# Substitutions in a minibinder against a conger eel TRPM2-like channel

The target is the transient receptor potential cation channel subfamily M member 2-like protein of Conger conger, possibly a single domain of it.

Target sequence: MSLNPEGRTGMKGKGALDDLGPNQVLDLVLTRWRDDQKSALEFLAVWDKKEGIWTIPGGRVLSGEILPQRLTSILGKKLNEQIKDKLASKAEMYNGYVDDQRNTDNAWLETTAFNIHLDRRDLLMADLNKMAESSQVSEELVKWQEVSSRTLACAYQRELLRKVAELHCRCF

Starting binder sequence: DDFDDDFDYESMMRFFARYPGMRRFLRRLREIFRAAGLDEAALRRFLEANRDYYRKLYRAYQAR

Predicted structure:
């Protein structure tokens, strides 16, 4: 029997989560500067239709996977391979339990979070810019959103954005 | 309670207070806002802007 290491939440079972025990996720904070003057730090946000919120791209990572399948469905295989290449030399910015409103007595989230900062010469940034520009007509909504205190990310992802702002010497 | 009620700010706060998991969530969210220099009015606006999301969570807690 799996017990939440941070104590009881008041909900038994899996709730909205896929498995009992720790549900391993990966969060990928992709950032860019809005312009050459670094007027704003931006992150790539993905609309979650099911939950009705903007999110950091990522998802459940199953045993034996490097990146989550949800990330592939959002970004496509080409972009996923570019991301794998960049992550090969990156340290995680956080790994562990996250306080998420979906956690239960018996099921909780643990994340491994990365920041990949892109400059304008990076081919990944060019491809993501194209995806964001075309997303208004696609089934997947993707946009660059300012990393600021006004973001609509969920609680733990908002904390991840605050950490990313600190890494890039910006106020949150 | 009926999920089609207003689920106004006071209802959200009662939901958050009733369940230990939601109390921890709110405490953490307050810490994040305070660290960002934001006050309780900003937190209220954030919660109200995401009312539908929290209504879904409330329904899930009631169904257990």
């Amino acid at each position: 029997m799996s017990l939440n290491p941070e104590g009881r939440t008041g909900m038994k079972g899996k709730g909205a989560l896929d498995d009992l025990g720790p549900n391993q996720v990966l969060d990928l904070v992709l950032t860019r500067w809005r312009d050459d003057q670094k007027s704003a730090l931006e992150f790539l946000a993905v609309w979650d239709k099911k939950e009705g919120i903007w999110t950091i791209p990522g998802g459940r990572v199953l045993s034996g996977e490097i990146l989550p399948q949800r990330l592939t469905s959002i970004l496509g295989k080409k972009l996923n391979e570019q991301i794998k290449d960049k992550l090969a030399s990156k340290a995680e910015m956080y790994n562990g339990y996250v306080d998420d409103q979906r956690n239960t007595d018996n099921a909780w989230l643990e994340t491994t979070a990365f920041n990949i900062h892109l400059d304008r010469r990076d081919l990944l940034m060019a491809d993501l810019n194209k995806m964001a520009e075309s997303s208004q007509v696609s089934e997947e909504l993707v946009k660059w959103q300012e990393v600021s205190s006004r973001t609509l990310a969920c609680a733990y992802q908002r904390e991840l954005l605050r950490k990313v702002a600190e890494l890039h010497c910006r106020c949150f | 309670d009926d999920f089609d009620d207003d689920f106004d700010y006071e209802s959200m706060m009662r939901f958050f207070a009733r369940y230990p998991g939601m109390r921890r969530f709110l405490r953490r969210l307050r810490e994040i806002f305070r660290a960002a220099g934001l006050d309780e009015a900003a937190l209220r606006r954030f919660l109200e802007a995401n009312r539908d999301y929290y209504r879904k969570l409330y329904r899930a807690y009631q169904a257990r």

All structures and binding outcomes here are computational predictions, not measurements.

## Step 1: Arg28→Lys/Ala35→Val

Relative to the starting design, this pair makes a poorer predicted binder. In the binder's second helix, Arg28 forms a salt bridge with target Glu159, while Ala35 has no steady contact. The variant cannot be placed reliably on the target. Lysine keeps the charge but may lack arginine's reach, though valine could also be responsible. The starting sequence remains the working design.

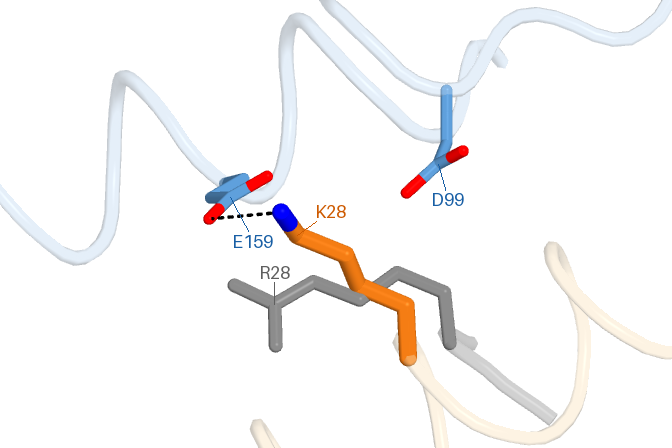
Arg28→Lys near target Asp99 and Glu159, with the old side chain in gray, the new one in orange and target residues in blue. Here and below, any dashes link polar atoms that lie close in one sampled model; the text follows the consensus of the predictions, so the two can differ.

## Step 2: Asn50→Asp/Lys56→Ile

For this variant, we'd expect weaker binding than the working design's. In the binder's third helix, Asn50 grazes target Ile53, and Lys56 hydrogen-bonds to the backbone of target Lys50. Isoleucine's side chain cannot donate that bond, which may be part of why no dependable complex emerges. Neither substitution is kept.

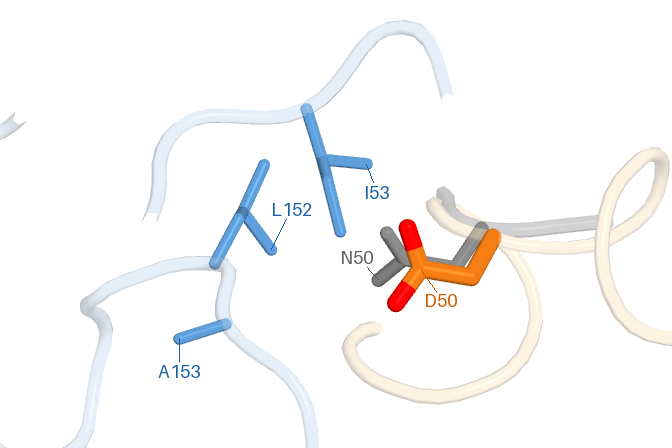
Asn50→Asp near target Ile53, Leu152 and Ala153.

## Step 3: Leu38→Tyr/Tyr53→Ala

Should the binder carry this pair, its predicted affinity falls. The binder's loop residue Leu38 only brushes target Ser149, but its Tyr53 lies against target Ile53 and Gln101 and hydrogen-bonds to the latter. The variant's placement is uncertain. Losing both ring and hydroxyl is a plausible cause, though not an isolated one, and the pair is dropped.

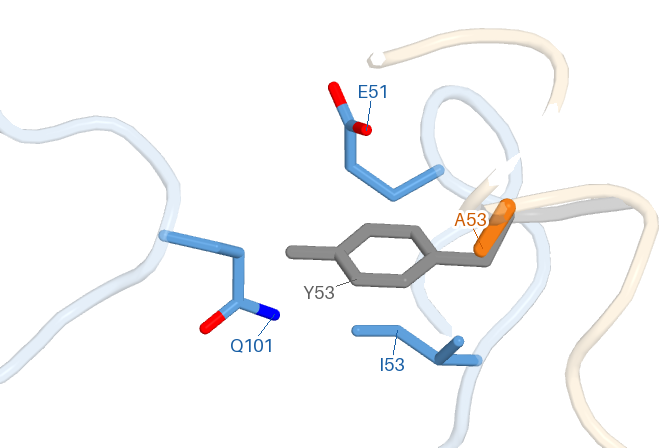
Tyr53→Ala, laid onto the earlier pose, with target Glu51, Ile53 and Gln101.

## Step 4: Leu57→Met

Compared with the working design, Leu57→Met gives a poorer binder in the model. Leucine, in the third helix, rests against target Gln101 and Arg102. Methionine is also hydrophobic, yet yields no convincing bound arrangement, suggesting that this spot prefers a compact, branched side chain to a long, flexible one. The substitution is discarded.

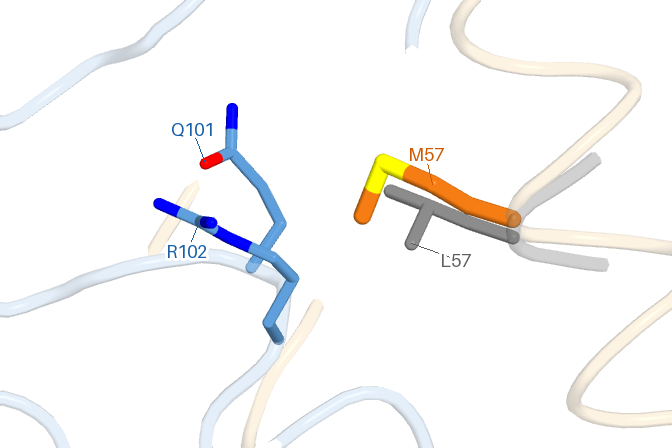
Leu57→Met beside target Gln101 and Arg102.

## Step 5: Pro20→Tyr/Arg24→Gln

Here we'd expect binding to be weaker than the working design's. Early in the binder's second helix, Pro20 sits against target Thr9, and Arg24 hydrogen-bonds to the backbone of target Arg8. The variant has no well-defined position. Tyrosine may crowd this target loop, or glutamine may fall short of it, and neither goes forward.

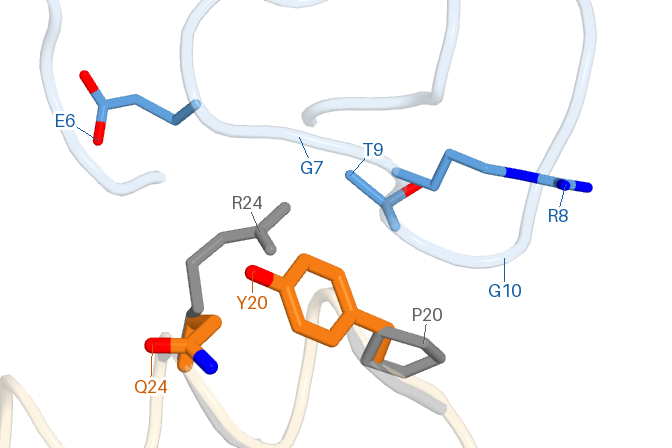
Pro20→Tyr/Arg24→Gln, laid onto the earlier pose, with target Glu6 through Gly10.

## Step 6: Met22→Ile

With Met22→Ile in the binder, computed affinity drops. Methionine reaches from the second helix to target Gln101, whereas the isoleucine variant finds no reliable fit. Branching near the backbone shortens the side chain, so lost reach may be the cause. Methionine stays.

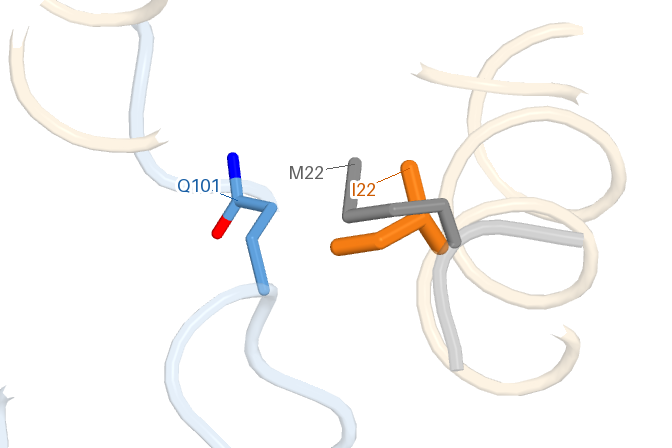
Met22→Ile beside target Gln101.

## Step 7: Met22→Ala

Relative to the working design, Met22→Ala makes a poorer predicted binder. Only a methyl group remains of the side chain that met target Gln101, and the complex becomes uncertain. Together with the isoleucine result, this suggests that methionine's length and flexibility matter, and it is retained.

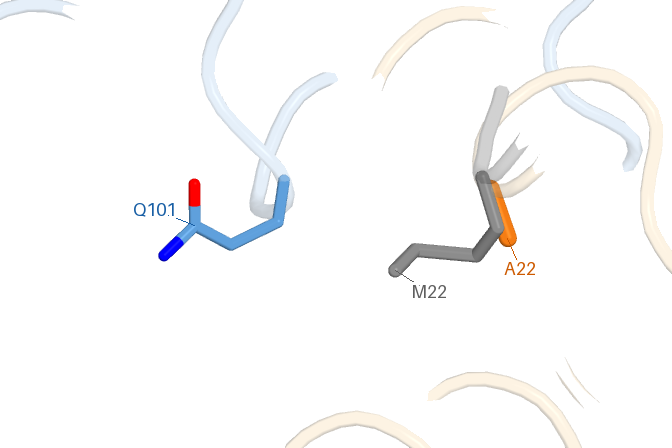
Met22→Ala, laid onto the earlier pose, with target Gln101.

## Step 8: Leu57→Lys/Ala60→Asp

For this pair, expected binding is weaker than the working design's. Lysine replaces the leucine next to target Gln101 and the positive Arg102, and aspartate replaces an alanine that skims target Met11. No trustworthy pose results. Either new charge could be costly to bury, and both are set aside.

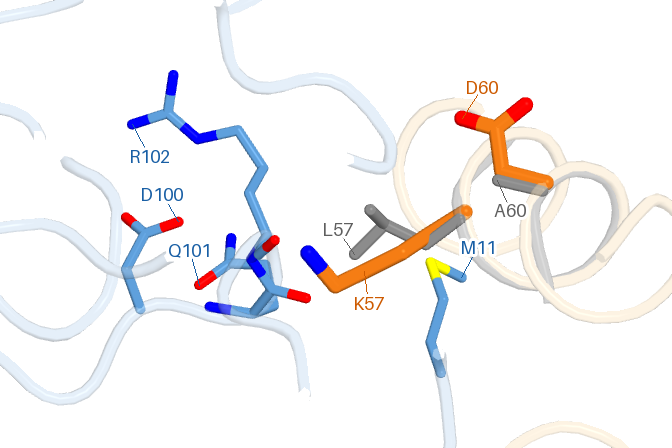
Leu57→Lys/Ala60→Asp, laid onto the earlier pose, with target Met11, Asp100, Gln101 and Arg102.

## Step 9: Arg24→Ile/Leu38→Ile

Should the binder carry both isoleucines, modelled affinity falls. The variant's contacts cannot be read with confidence. Binder Leu38 hardly meets target Ser149, so the likelier cause is removing the arginine that hydrogen-bonds to the backbone of target Arg8. The working design is unchanged.

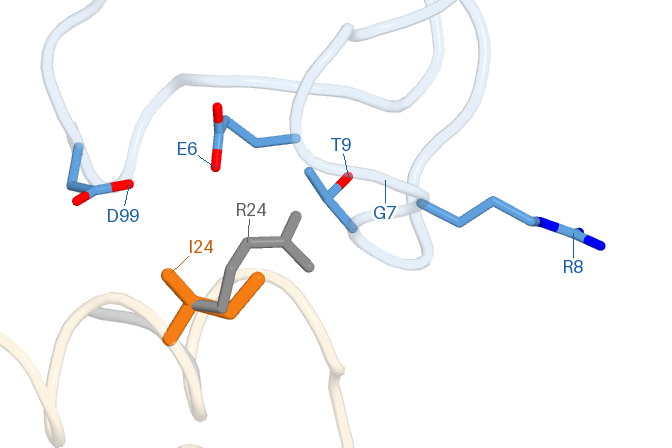
Arg24→Ile, laid onto the earlier pose, with target Glu6 through Thr9 and Asp99.

## Step 10: Phe25→Thr

Against the working design, Phe25→Thr makes a roughly equivalent predicted binder. Phenylalanine, in the second helix, spans target Gln101 and Ala155, while threonine touches only Gln101. Binder Met22 and Tyr53 also lose their packing against that glutamine. The contacts do not explain why these losses cost so little, but the ring appears dispensable. With no gain, phenylalanine stays.

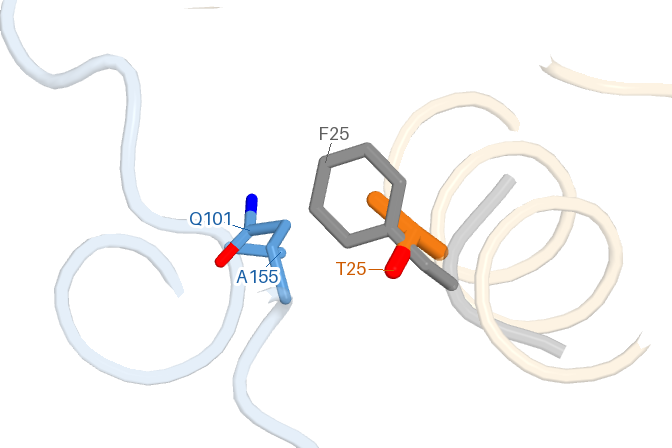
Phe25→Thr near target Gln101 and Ala155.

## Step 11: Gly21→Ser/Leu57→Gln

We'd expect this variant to bind more weakly than the working design. Binder Gly21 shares a backbone-to-backbone hydrogen bond with target Thr9, a close approach that even serine might hinder. Glutamine meanwhile puts a polar amide where leucine met target Gln101 and Arg102. Either could account for the poorly defined complex, and neither is kept.

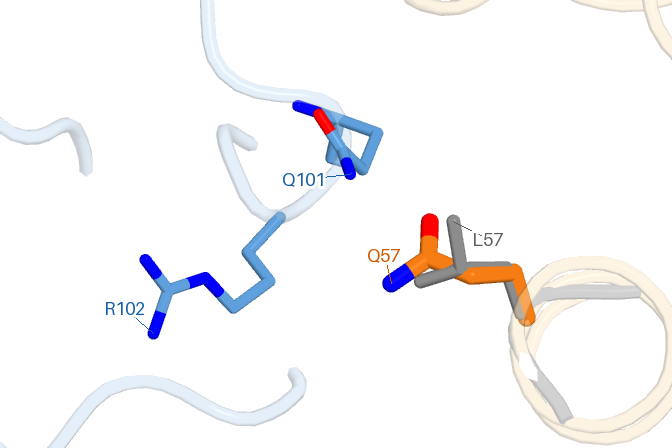
Leu57→Gln, laid onto the earlier pose, with target Gln101 and Arg102.

## Step 12: Phe25→Leu/Leu38→Lys

If the binder takes this pair, predicted affinity declines. No reliable structure shows whether leucine keeps the ring's contacts with target Gln101 and Ala155. Since binder position 25 tolerates threonine, suspicion falls on placing lysine near target Ser149 and the positive Arg150, although leucine's shape may also fit badly. Both are dropped.

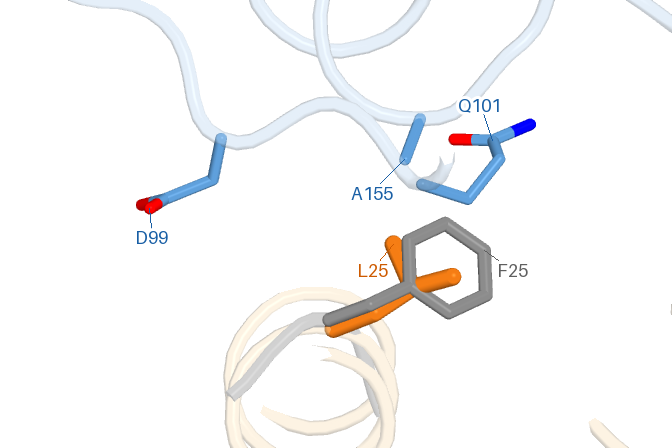
Phe25→Leu, laid onto the earlier pose, with target Asp99, Gln101 and Ala155.

## Step 13: Pro20→Gln/Phe25→Leu

Relative to the working design, these substitutions make a poorer computed binder. Flexible glutamine replaces the rigid proline against target Thr9, leucine replaces the ring against target Gln101 and Ala155, and the binder's placement becomes doubtful. Neither substitution is tested alone, so the cause stays open. The working design stands.

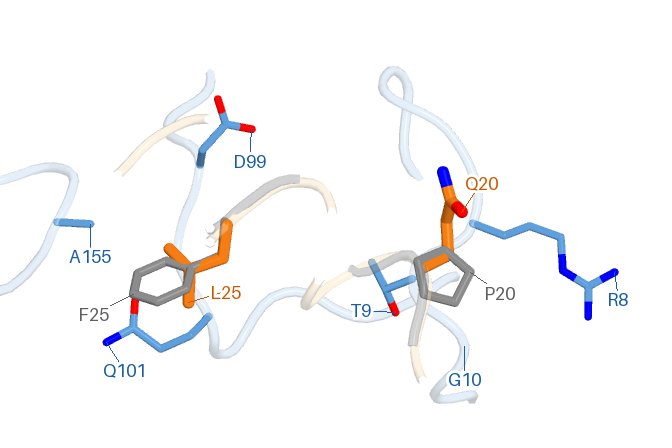
Pro20→Gln/Phe25→Leu, laid onto the earlier pose, with target Arg8 through Gly10, Asp99, Gln101 and Ala155.

## Step 14: Arg28→Leu/Phe46→Tyr

For this variant, we'd expect binding below the working design's. Leucine cannot form arginine's salt bridge with target Glu159, and tyrosine adds a hydroxyl to a third-helix ring that lies against nonpolar target Leu152. Both are plausible costs, but there is no credible pose to inspect. Neither is adopted.

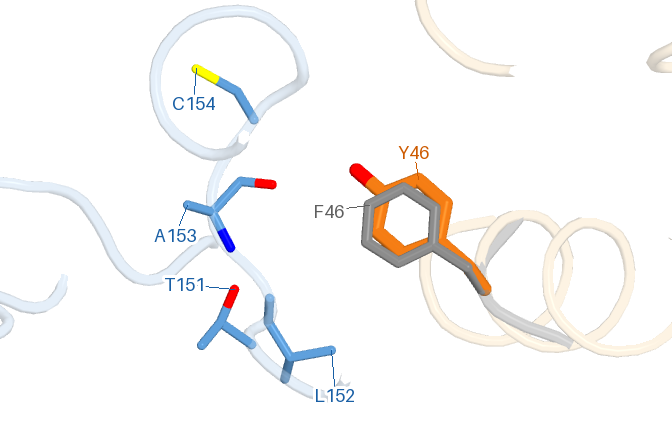
Phe46→Tyr near target Thr151, Leu152, Ala153 and Cys154.

## Step 15: Leu38→Phe/Leu57→Ile

Should the binder carry this pair, its predicted affinity rises sharply. Where binder Leu38 only brushed target Ser149, phenylalanine lies against target Arg150. Isoleucine keeps leucine's contacts with target Gln101 and Arg102. Binder Phe33 now also meets target Arg150, and binder Tyr53 trades packing against target Gln101 for Cys154.

Aromatic faces pair well with arginine's flat, charged end, so the rings around it may explain the gain. Isoleucine could also contribute through a better fit, and the two effects cannot be separated. Both substitutions enter the working design.

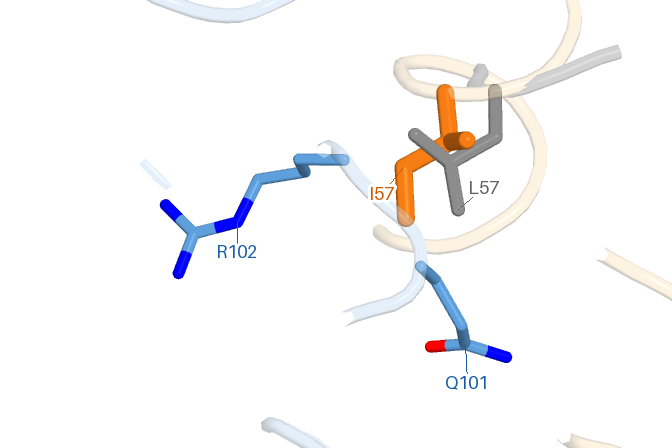
Leu57→Ile beside target Gln101 and Arg102.

## Step 16: Arg64→Ser

Relative to the updated working design, Arg64→Ser makes a better predicted binder. The binder's C-terminal arginine has no steady contact at this stage, whereas serine settles against target Met11 and Lys12. Binder Ala60 also meets target Met11, and binder Tyr54 and Tyr61 gain hydrogen bonds to the backbones of target Ala153 and Thr9, respectively. In exchange, binder Leu29, Phe46 and Tyr53 lose their respective contacts with target Arg158, Ala153 and Cys154.

A small, neutral residue may approach target Lys12 more easily than a positive one, letting the end of the third helix draw in. Serine is carried forward.

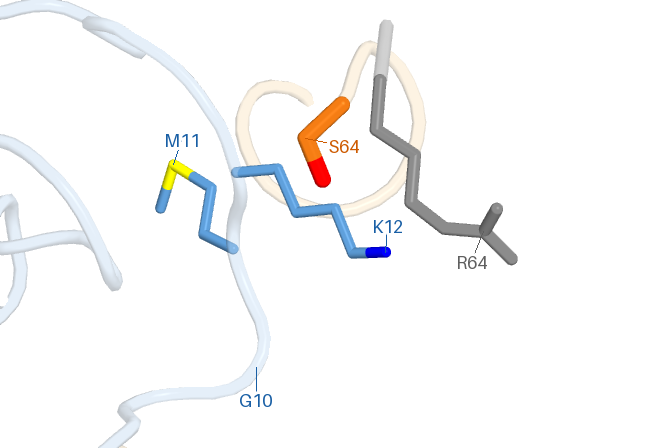
Arg64→Ser near target Gly10, Met11 and Lys12.

## Step 17: Lys56→Tyr

For Lys56→Tyr, we'd expect far weaker binding than the working design's. Lysine's hydrogen bond to the backbone of target Lys50 gives way to ring contacts with target Ala16 and Lys50, and the binder shifts. Its Tyr19 and Met22 now touch target Met11, and its Ile32 touches target Ala155.

However, binder Arg24 loses a salt bridge with target Asp99, and binder Phe25 leaves target Ala155. Although binder Arg28 escapes the like charge of target Arg162, the new arrangement apparently cannot repay the lost polar bonds. Lysine stays.

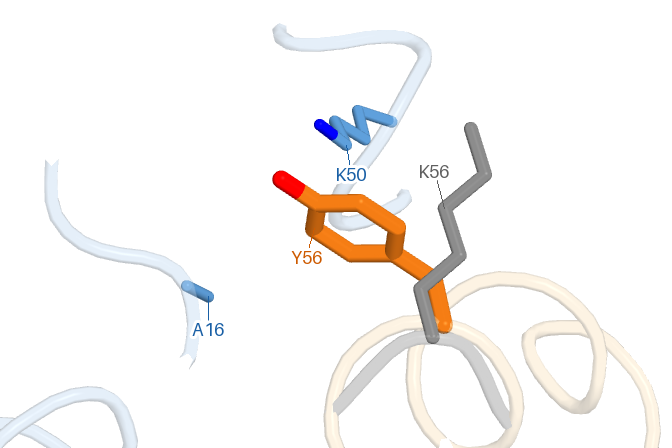
Lys56→Tyr with target Ala16 and Lys50, the old binder laid onto the new pose.

## Step 18: Ile32→Arg

With Ile32→Arg in the binder, modelled affinity falls steeply. In the working design, this second-helix isoleucine rests against target Phe172, while arginine merely grazes target Glu159. Binder Arg28 switches its salt bridge from target Glu159 to Asp99 and moves away from target Arg162. The likely cost is exchanging a hydrophobic contact for a positive charge beside an arginine-bearing target helix. Isoleucine is retained.

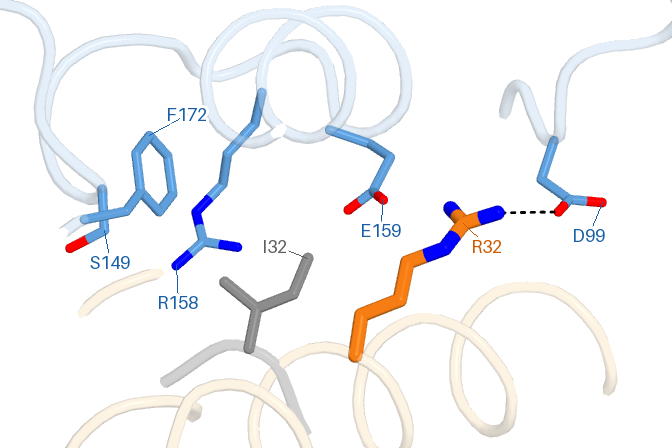
Ile32→Arg with target Asp99, Ser149, Arg158, Glu159 and Phe172.

## Step 19: Phe33→Trp/Tyr61→Met

Relative to the working design, this pair makes a much poorer predicted binder. Binder Phe33 lies against target Arg150, while binder Tyr61 covers target Gly10 and Met11 and hydrogen-bonds to the backbone of target Thr9. The variant cannot be positioned with confidence. Methionine lacks the ring and hydroxyl, and tryptophan may be too bulky, so either could be responsible. Neither is kept.

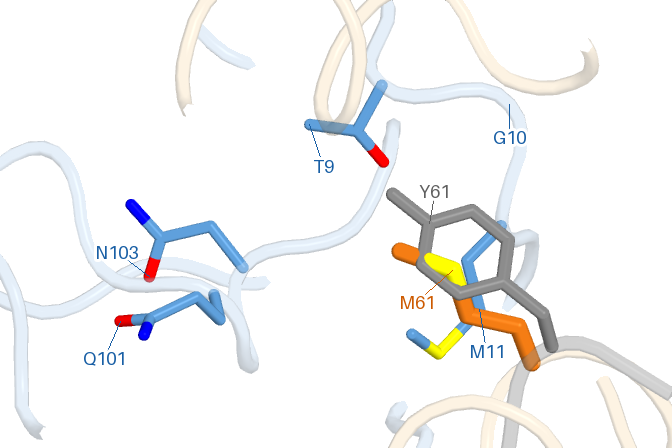
Tyr61→Met, laid onto the earlier pose, with target Thr9, Gly10, Met11, Gln101 and Asn103.

## The final design and what the target favors

The best design carries Leu38→Phe/Leu57→Ile/Arg64→Ser. It has a confidently modelled interface and is predicted to bind far better than the starting design.

Final sequence: DDFDDDFDYESMMRFFARYPGMRRFLRRLREIFRAAGFDEAALRRFLEANRDYYRKIYRAYQAS

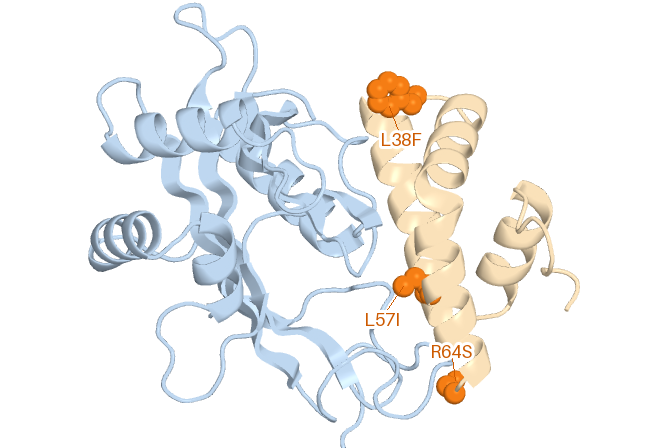
The whole final complex, with the target in pale blue, the binder in pale orange and side chains that differ from the start as orange spheres.

The predictions favor aromatic rings around target Arg150 and Leu152, supplied by binder Phe33, Phe38 and Phe46, and a hydrophobic binder Ile32 against target Phe172. At target Gln101, they favor the binder's long Met22 and a branched hydrophobic residue at position 57, though Ile57 is tested only together with Phe38. Binder position 25 accepts threonine about as well as phenylalanine in the starting design.

Along the target loop from Arg8 to Lys12, the favored binder has compact Pro20 and Gly21, hydrogen-bonding Arg24 and Tyr61, and a small, neutral Ser64. Elsewhere, binder Lys56 and Tyr54 bond to the target backbone, binder Tyr53 covers target Glu51, Ile53 and Ala153, and binder Arg24 and Arg28 pair with target Asp99 and Glu159, respectively.

Single substitutions in the binder argue against isoleucine or alanine at 22, arginine at 32, tyrosine at 56 and methionine at 57. Less certainly, paired substitutions argue against polar residues at 57 and against replacing Pro20, Arg24, Arg28, Tyr53 or Tyr61. Overall, the predictions favor preserving the hydrogen bonds to the target's backbone while improving the fit of loosely engaged loop positions.